A binder to this site on the Pseudomonas DUF3850 domain-containing protein must cover exposed methionine, proline and phenylalanine side chains while accommodating the acidic loops around them. All structures and binding effects described here come from computation rather than experiment.

The target sequence is: MRKFKLKFKYDADDMNPKTLETDRSIKVGDAVELEDGFWYGVMEIRILKRDIQLILSKSSQDAEEAKLVMMQLLSD

The starting nanobody, numbered sequentially along its chain, is: QVQLVESGGGLVQAGASLRLSCAASGSISSSNIKAMGWYRQAPGKQRELVAAIINRSGPTNYADSVKGRFTISRDRAKNMVYLQMNSLKPEDTAVYYCNFKIRLSVDVIDSWGQGTQVTVSS

The two are predicted to dock like this:
């Protein structure tokens, strides 16, 4: 299990999940499912002093939508 | 549109209990709710998160000052959220607001109630 800190580039909110624990290898361009029931594109991975942080795109209802939404936001 | 109505506030003595309710109505699907919870704001202070429920993980984000005394819960079928407040203290005096975080199309929106006053006398 790895634990990632989360940062929401869009729709940041104090009720958002703070971390993700997973056995998955995660890379930029992937989509991840969070405990709020939604999927998020991984826009960036930051290596912090003690943590790994995922920078997340907007919420989506499935992995394919999350990737498409993220790609649209990056081309804007 | 989604409308939230809080109820259950009032004036009570220290040590008493109150149960706040929040009813959500309007065009809402439970599958679009990301999170729900309660905030409070005392006069001259910033609004603070009291407790939240993240859709799939359950109750979380209890403020340190309320841990062990307050319990958040929900009724998924009715889109209701509740705050059981036990062992109330004067410092719990505030307007309590219900809030839902809802995904609509490409955006996440906040839905807020108008608030319910809780006053705790010593």
């Amino acid at each position: 299990m790895r634990k990632f800190k989360l940062k929401f580039k869009y729709d940041a909110d104090d009720m958002n999940p703070k971390t993700l624990e997973t056995d998955r290898s995660i890379k930029v361009g992937d989509a991840v499912e969070l405990e709020d029931g939604f999927w998020y594109g991984v826009m960036e991975i930051r290596i912090l002093k003690r943590d790994i942080q995922l920078i997340l795109s907007k919420s989506s209802q499935d992995a394919e939508e999350a990737k498409l939404v993220m790609m649209q936001l990056l081309s804007d | 549109q989604v409308q939230l109505v809080e109820s259950g506030g009032g004036l009570v003595q220290a040590g008493a209990s109150l149960r706040l309710s929040c009813a959500a109505s309007g065009s809402i699907s439970s599958s679009n709710i990301k999170a729900m919870g309660w905030y409070r704001q005392a006069p001259g202070k910033q609004r603070e998160l009291v407790a939240a429920i993240i859709n799939r993980s359950g109750p979380t984000n209890y403020a340190d000052s309320v841990k062990g005394r307050f319990t958040i819960s929900r009724d998924r079928a009715k889109n209701m959220v509740y705050l059981q407040m036990n062992s109330l203290k004067p410092e719990d005096t505030a307007v309590y607001y219900c809030n839902f975080k809802i995904r609509l199309s490409v955006d996440v929106i906040d839905s807020w109630g108008q608030g319910t006053q809780v006053t705790v006398s010593s």

Initially, binder A35, Y39, L49, A52 and K101 surround target M15, while binder K34, R56 and K101 pair with target D36, E33 and D13, respectively. Every mutation is made in the incumbent, the best binder so far.

The first mutant, N to Q at position 55 in CDR2 with K to Q at position 101 in CDR3, scores far below the start. Binder N55 hydrogen-bonds to the backbone of target D36, and K101 offers target D13 a charge that glutamine lacks. The mutant cannot be placed reliably, and either loss may matter.

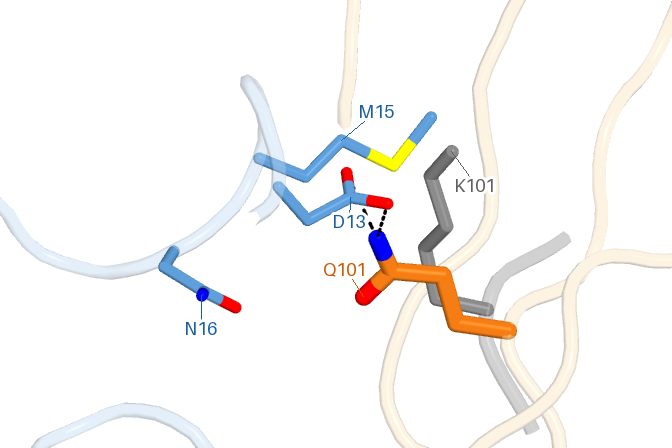
K to Q at position 101 beside target D13, M15 and N16, with the old side chain gray, the new orange and the target blue. The close-ups each come from a single predicted structure, whose polar contacts are dashed; the text counts only contacts that most of the models share.

Combining K to D at position 101 with R to S at position 103 is predicted to be strongly deleterious. No dependable complex emerges. Aspartate would plausibly repel target D13, and serine is probably too short to reproduce the arginine's contacts with target F38 and S59.

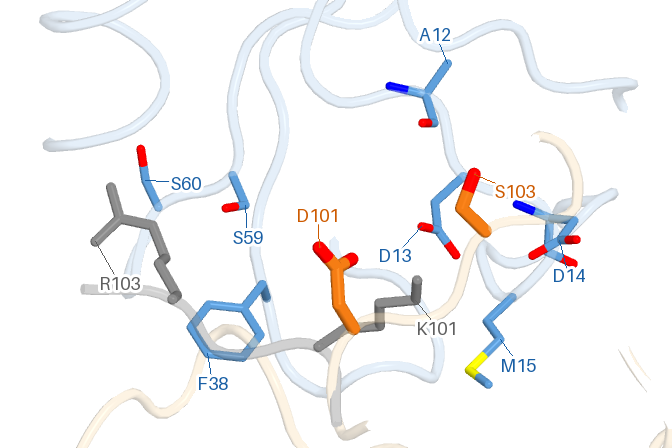
Binder D101 and S103, overlaid on the incumbent's pose, near target D13, M15, F38 and S59.

With N to G at position 32 in CDR1, R to S at position 103 again scores far below the incumbent. The binding mode is uncertain, but the mutations remove side chains that hydrogen-bond to target Q61 and S59.

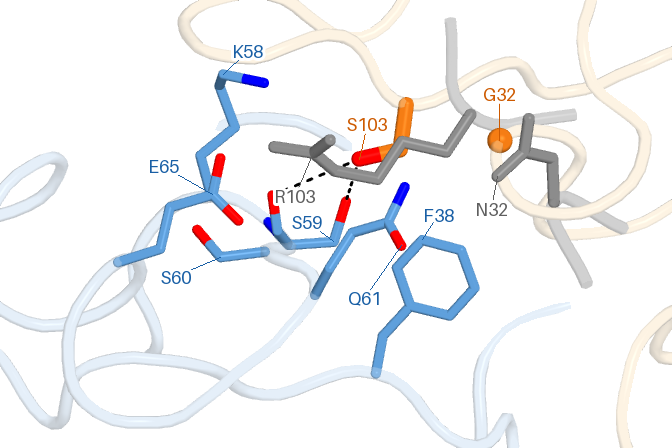
The new binder G32 and S103 near target F38, S59 and Q61.

G to M at position 37, in CDR1, is predicted to bind far more weakly. The glycine only grazes target M15, and the mutant finds no convincing orientation, suggesting too little room for a long side chain.

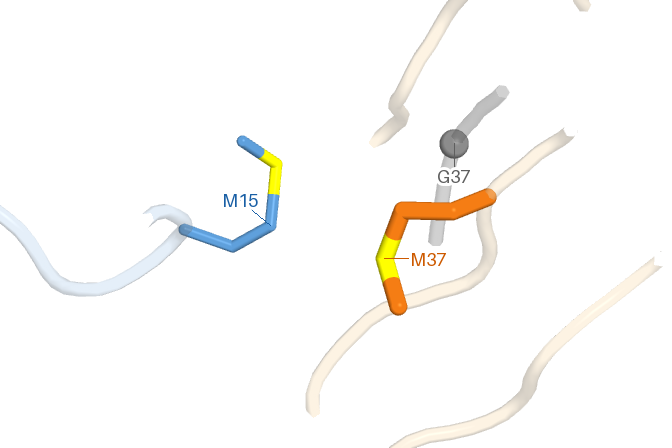
G to M at position 37 beside target M15.

I to Y at position 54, in CDR2, is predicted to bind far more tightly and becomes the incumbent. Tyrosine keeps the packing against target P17, E35 and D36 and adds a hydrogen bond to the backbone of target M15, so a ring with a polar tip appears to suit this surface. Binder R56 also shifts, exchanging target E33 and E35 for packing on target F38 and hydrogen bonds to target Q61 and the G37 backbone.

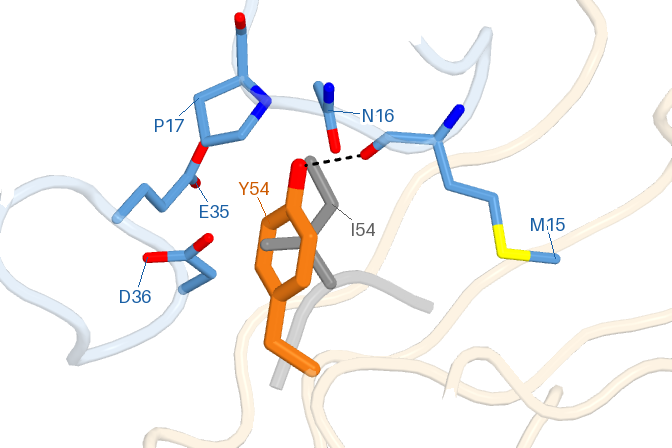
I to Y at position 54 among target M15, P17, E35 and D36.

P to N at position 59 in CDR2 with N to M at position 99 in CDR3 is predicted to be neutral and is not retained. Asparagine replaces packing on target E35 with a hydrogen bond to its backbone, and methionine rests against target M15. Losses elsewhere, including the bond from binder Y39 to target D14, may offset these gains.

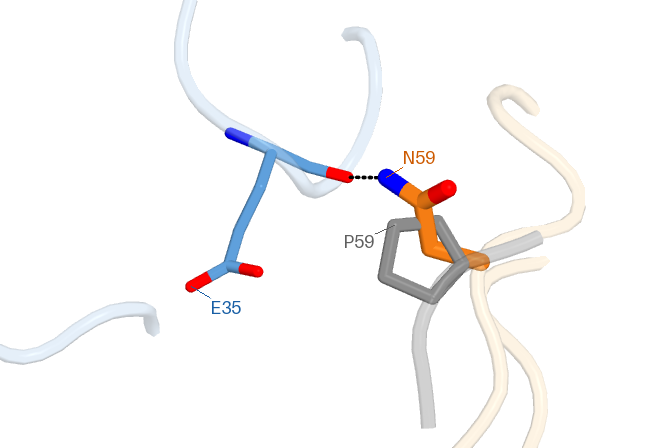
P to N at position 59 beside target E35.

Y to N at position 54 with R to A at position 56 scores far below the incumbent. The ring lying against target P17 and the arginine reaching target F38 and Q61 both disappear, and no trustworthy arrangement replaces them.

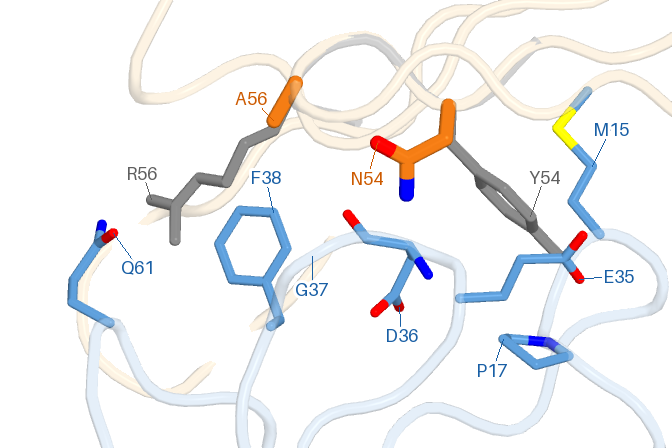
Binder N54 and A56, overlaid on the incumbent's pose, near target P17, E35, F38 and Q61.

For G to Y at position 37 with R to I at position 56, the prediction is much weaker binding. The geometry is unresolved, but tyrosine may crowd target M15, and isoleucine's side chain cannot supply the arginine's hydrogen bonds.

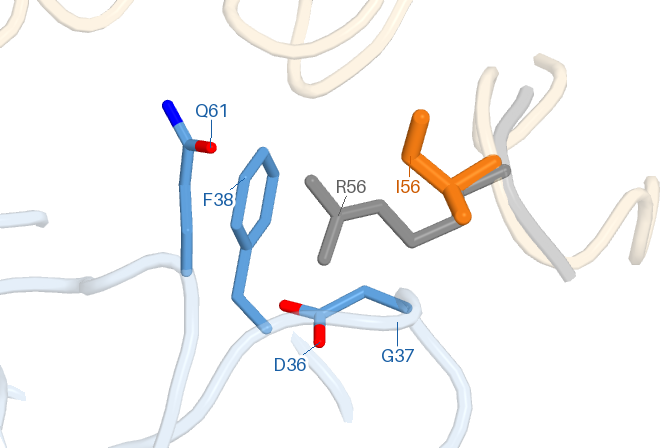
R to I at position 56 near target D36, G37, F38 and Q61.

S to W at position 31 in CDR1 with N to L at position 99 is predicted to be deleterious. Tryptophan, like serine, only skims target F38 and Q61, while leucine adds packing on target M15. These contacts do not explain the decline.

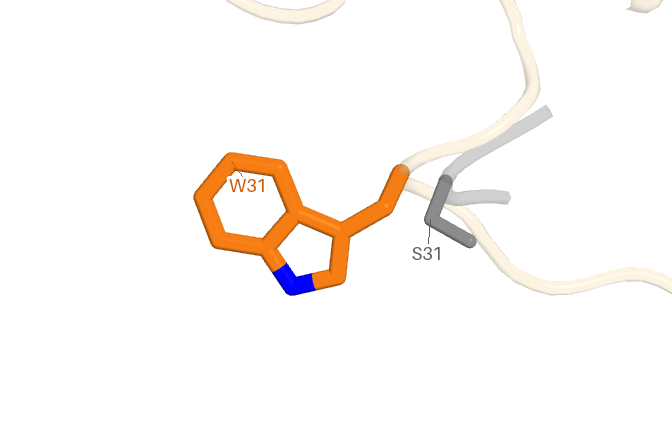
S to W at position 31, with no target residue near enough to draw.

N to F at position 32 with G to P at position 37 scores about level with the incumbent, which stays. Marginal contacts become packing on target Q61 and M15, respectively, while binder K34 trades target D36 and Y40 for target D13 and N16. Position 37 can apparently accommodate a compact residue.

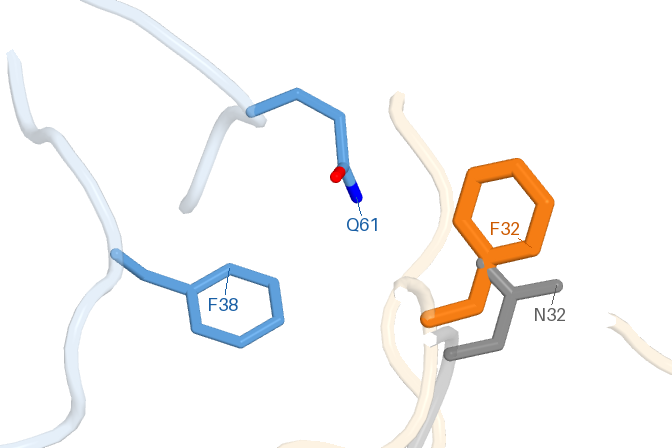
N to F at position 32 beside target F38 and Q61.

P to G at position 59 with R to K at position 103 is predicted to be beneficial, and both are carried forward. Glycine largely withdraws from target E35. Lysine preserves the contacts with target F38 and S59, adds a hydrogen bond to that serine's side chain and gives up a salt bridge to target E65. An unfavorable approach of binder D107 to target D11 also disappears. Neither mutation can be credited alone.

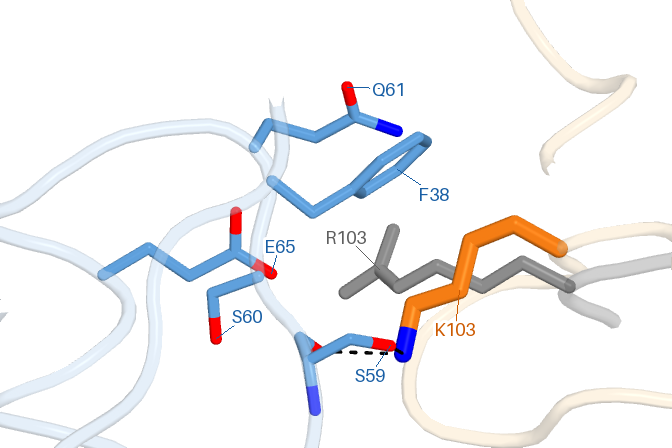
R to K at position 103 near target F38, S59 and E65.

Pairing K to N at position 34 in CDR1 with K to S at position 101 is predicted to weaken binding greatly. The lysines form salt bridges with target D36 and D13 and lie against target F38 and M15. Short neutral residues probably do neither job, although their placement is uncertain.

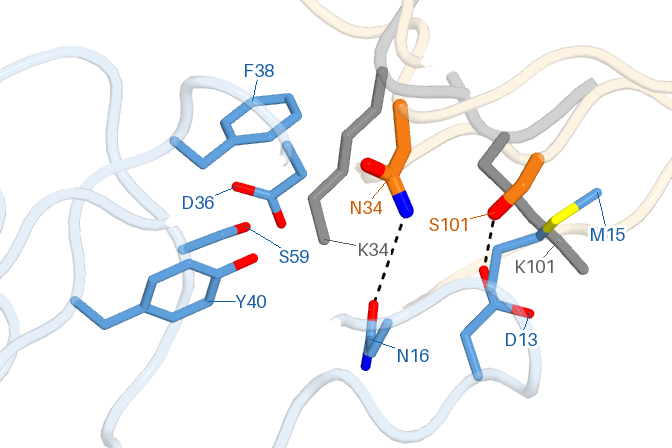
The new binder N34 and S101 near target D13, M15, D36 and F38.

Y to F at position 54 with R to H at position 56 scores far below the incumbent. Phenylalanine retains the packing but has no hydroxyl for the backbone of target M15. Histidine touches only target G37, losing both of the arginine's hydrogen bonds and its contact with target F38. Aromatic packing alone seems insufficient for this loop.

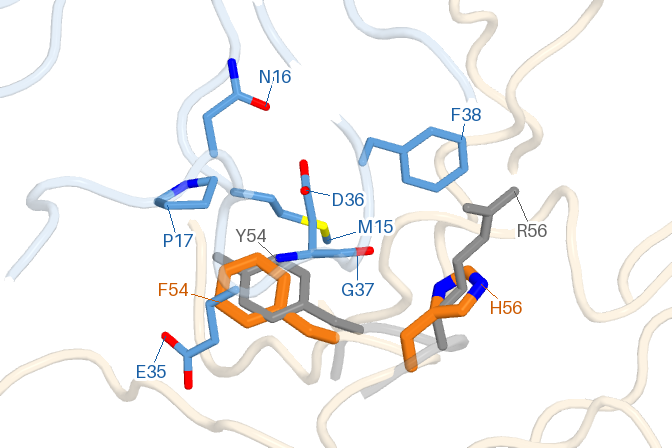
The new binder F54 and H56 among target M15, P17, G37 and F38.

Y to S at position 54 with D to I at position 107 in CDR3 is predicted to be severely deleterious. Serine reaches only target D36, while isoleucine forfeits a salt bridge with target K58 and merely brushes target D11. Either loss could contribute.

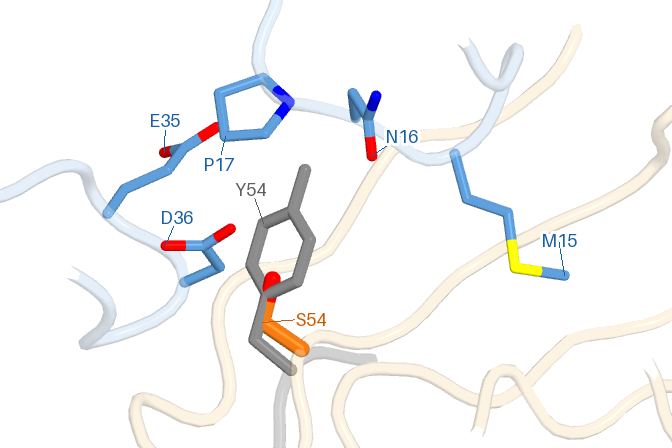
Y to S at position 54 near target M15, P17, E35 and D36.

L to D at position 104 with D to S at position 110, both in CDR3, scores above the incumbent and replaces it. Position 104 makes no persistent target contact before or after. Serine 110 makes none either, but removes a carboxylate from beside target D13. Relief of repulsion is a plausible explanation, though the mutations are not tested separately.

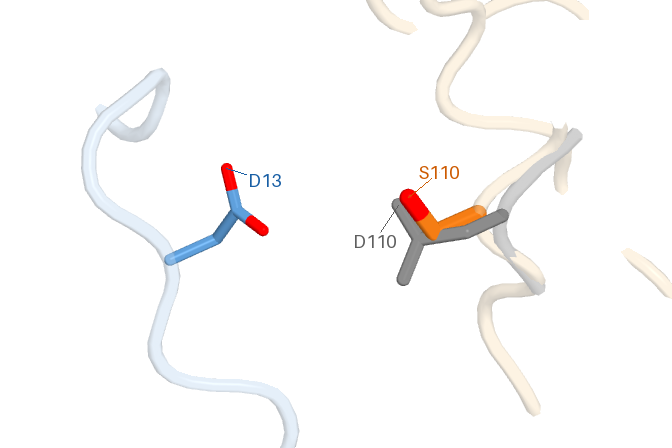
D to S at position 110 beside target D13.

G to R at position 37 with Y to D at position 54 is predicted to bind far more weakly. No reliable structure results. Arginine may crowd target M15, and aspartate would replace the tyrosine's contacts with a negative charge beside target E35 and D36.

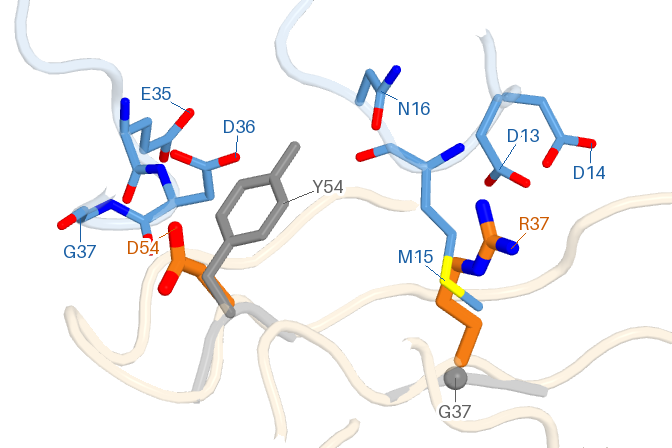
Binder R37 and D54, overlaid on the incumbent's pose, near target M15, E35 and D36.

Y to I at position 54 scores below the incumbent. The restored isoleucine still meets target P17, E35 and D36, but the hydrogen bond to target M15 is gone, and binder Y39 loses its hold on target D14. This single reversal supports a contribution from the tyrosine itself.

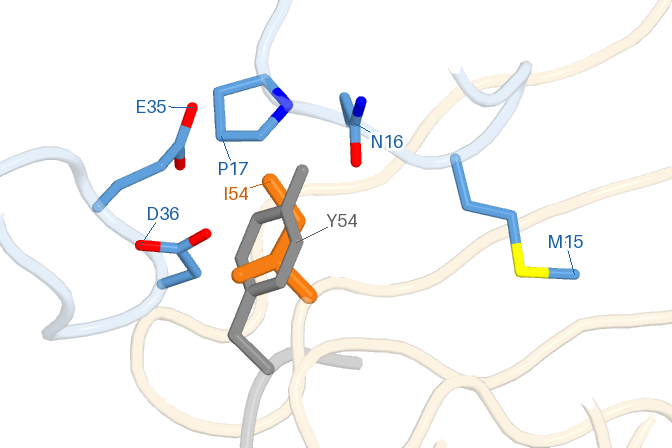
Y to I at position 54 among target M15, P17, E35 and D36.

The best design overall carries I to Y at position 54, P to G at position 59, R to K at position 103, L to D at position 104 and D to S at position 110. It is predicted to bind far more tightly than the start, through a confidently modelled interface.

Its sequence is: QVQLVESGGGLVQAGASLRLSCAASGSISSSNIKAMGWYRQAPGKQRELVAAIYNRSGGTNYADSVKGRFTISRDRAKNMVYLQMNSLKPEDTAVYYCNFKIKDSVDVISSWGQGTQVTVSS

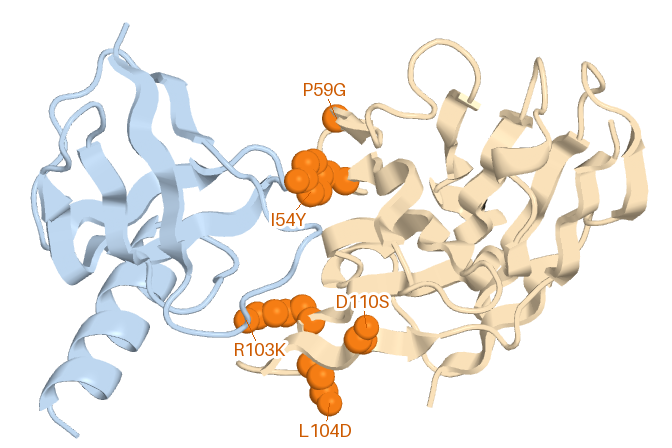
The final complex, with the target pale blue, the binder pale orange and the mutated side chains as orange spheres.

The predictions favor a binder that encloses target M15 with A35, A52 and the framework residues Y39 and L49, while keeping position 37 compact. Extra hydrophobic bulk at position 99 brings no evident benefit. The clearest preference is tyrosine at position 54, which combines packing with a hydrogen bond to the target backbone, alongside arginine at position 56 reaching target G37, F38 and Q61.

Around this center, paired mutations suggest a need for long, positive side chains: lysines at positions 34 and 101 for target D36 and D13, and at position 103 for target F38 and S59. Aspartate at position 107 complements target K58, whereas a neutral residue appears preferable at position 110. The predictions argue against bulk at position 37, shortening the basic side chains to neutral ones, and placing carboxylates beside the target's acidic loops.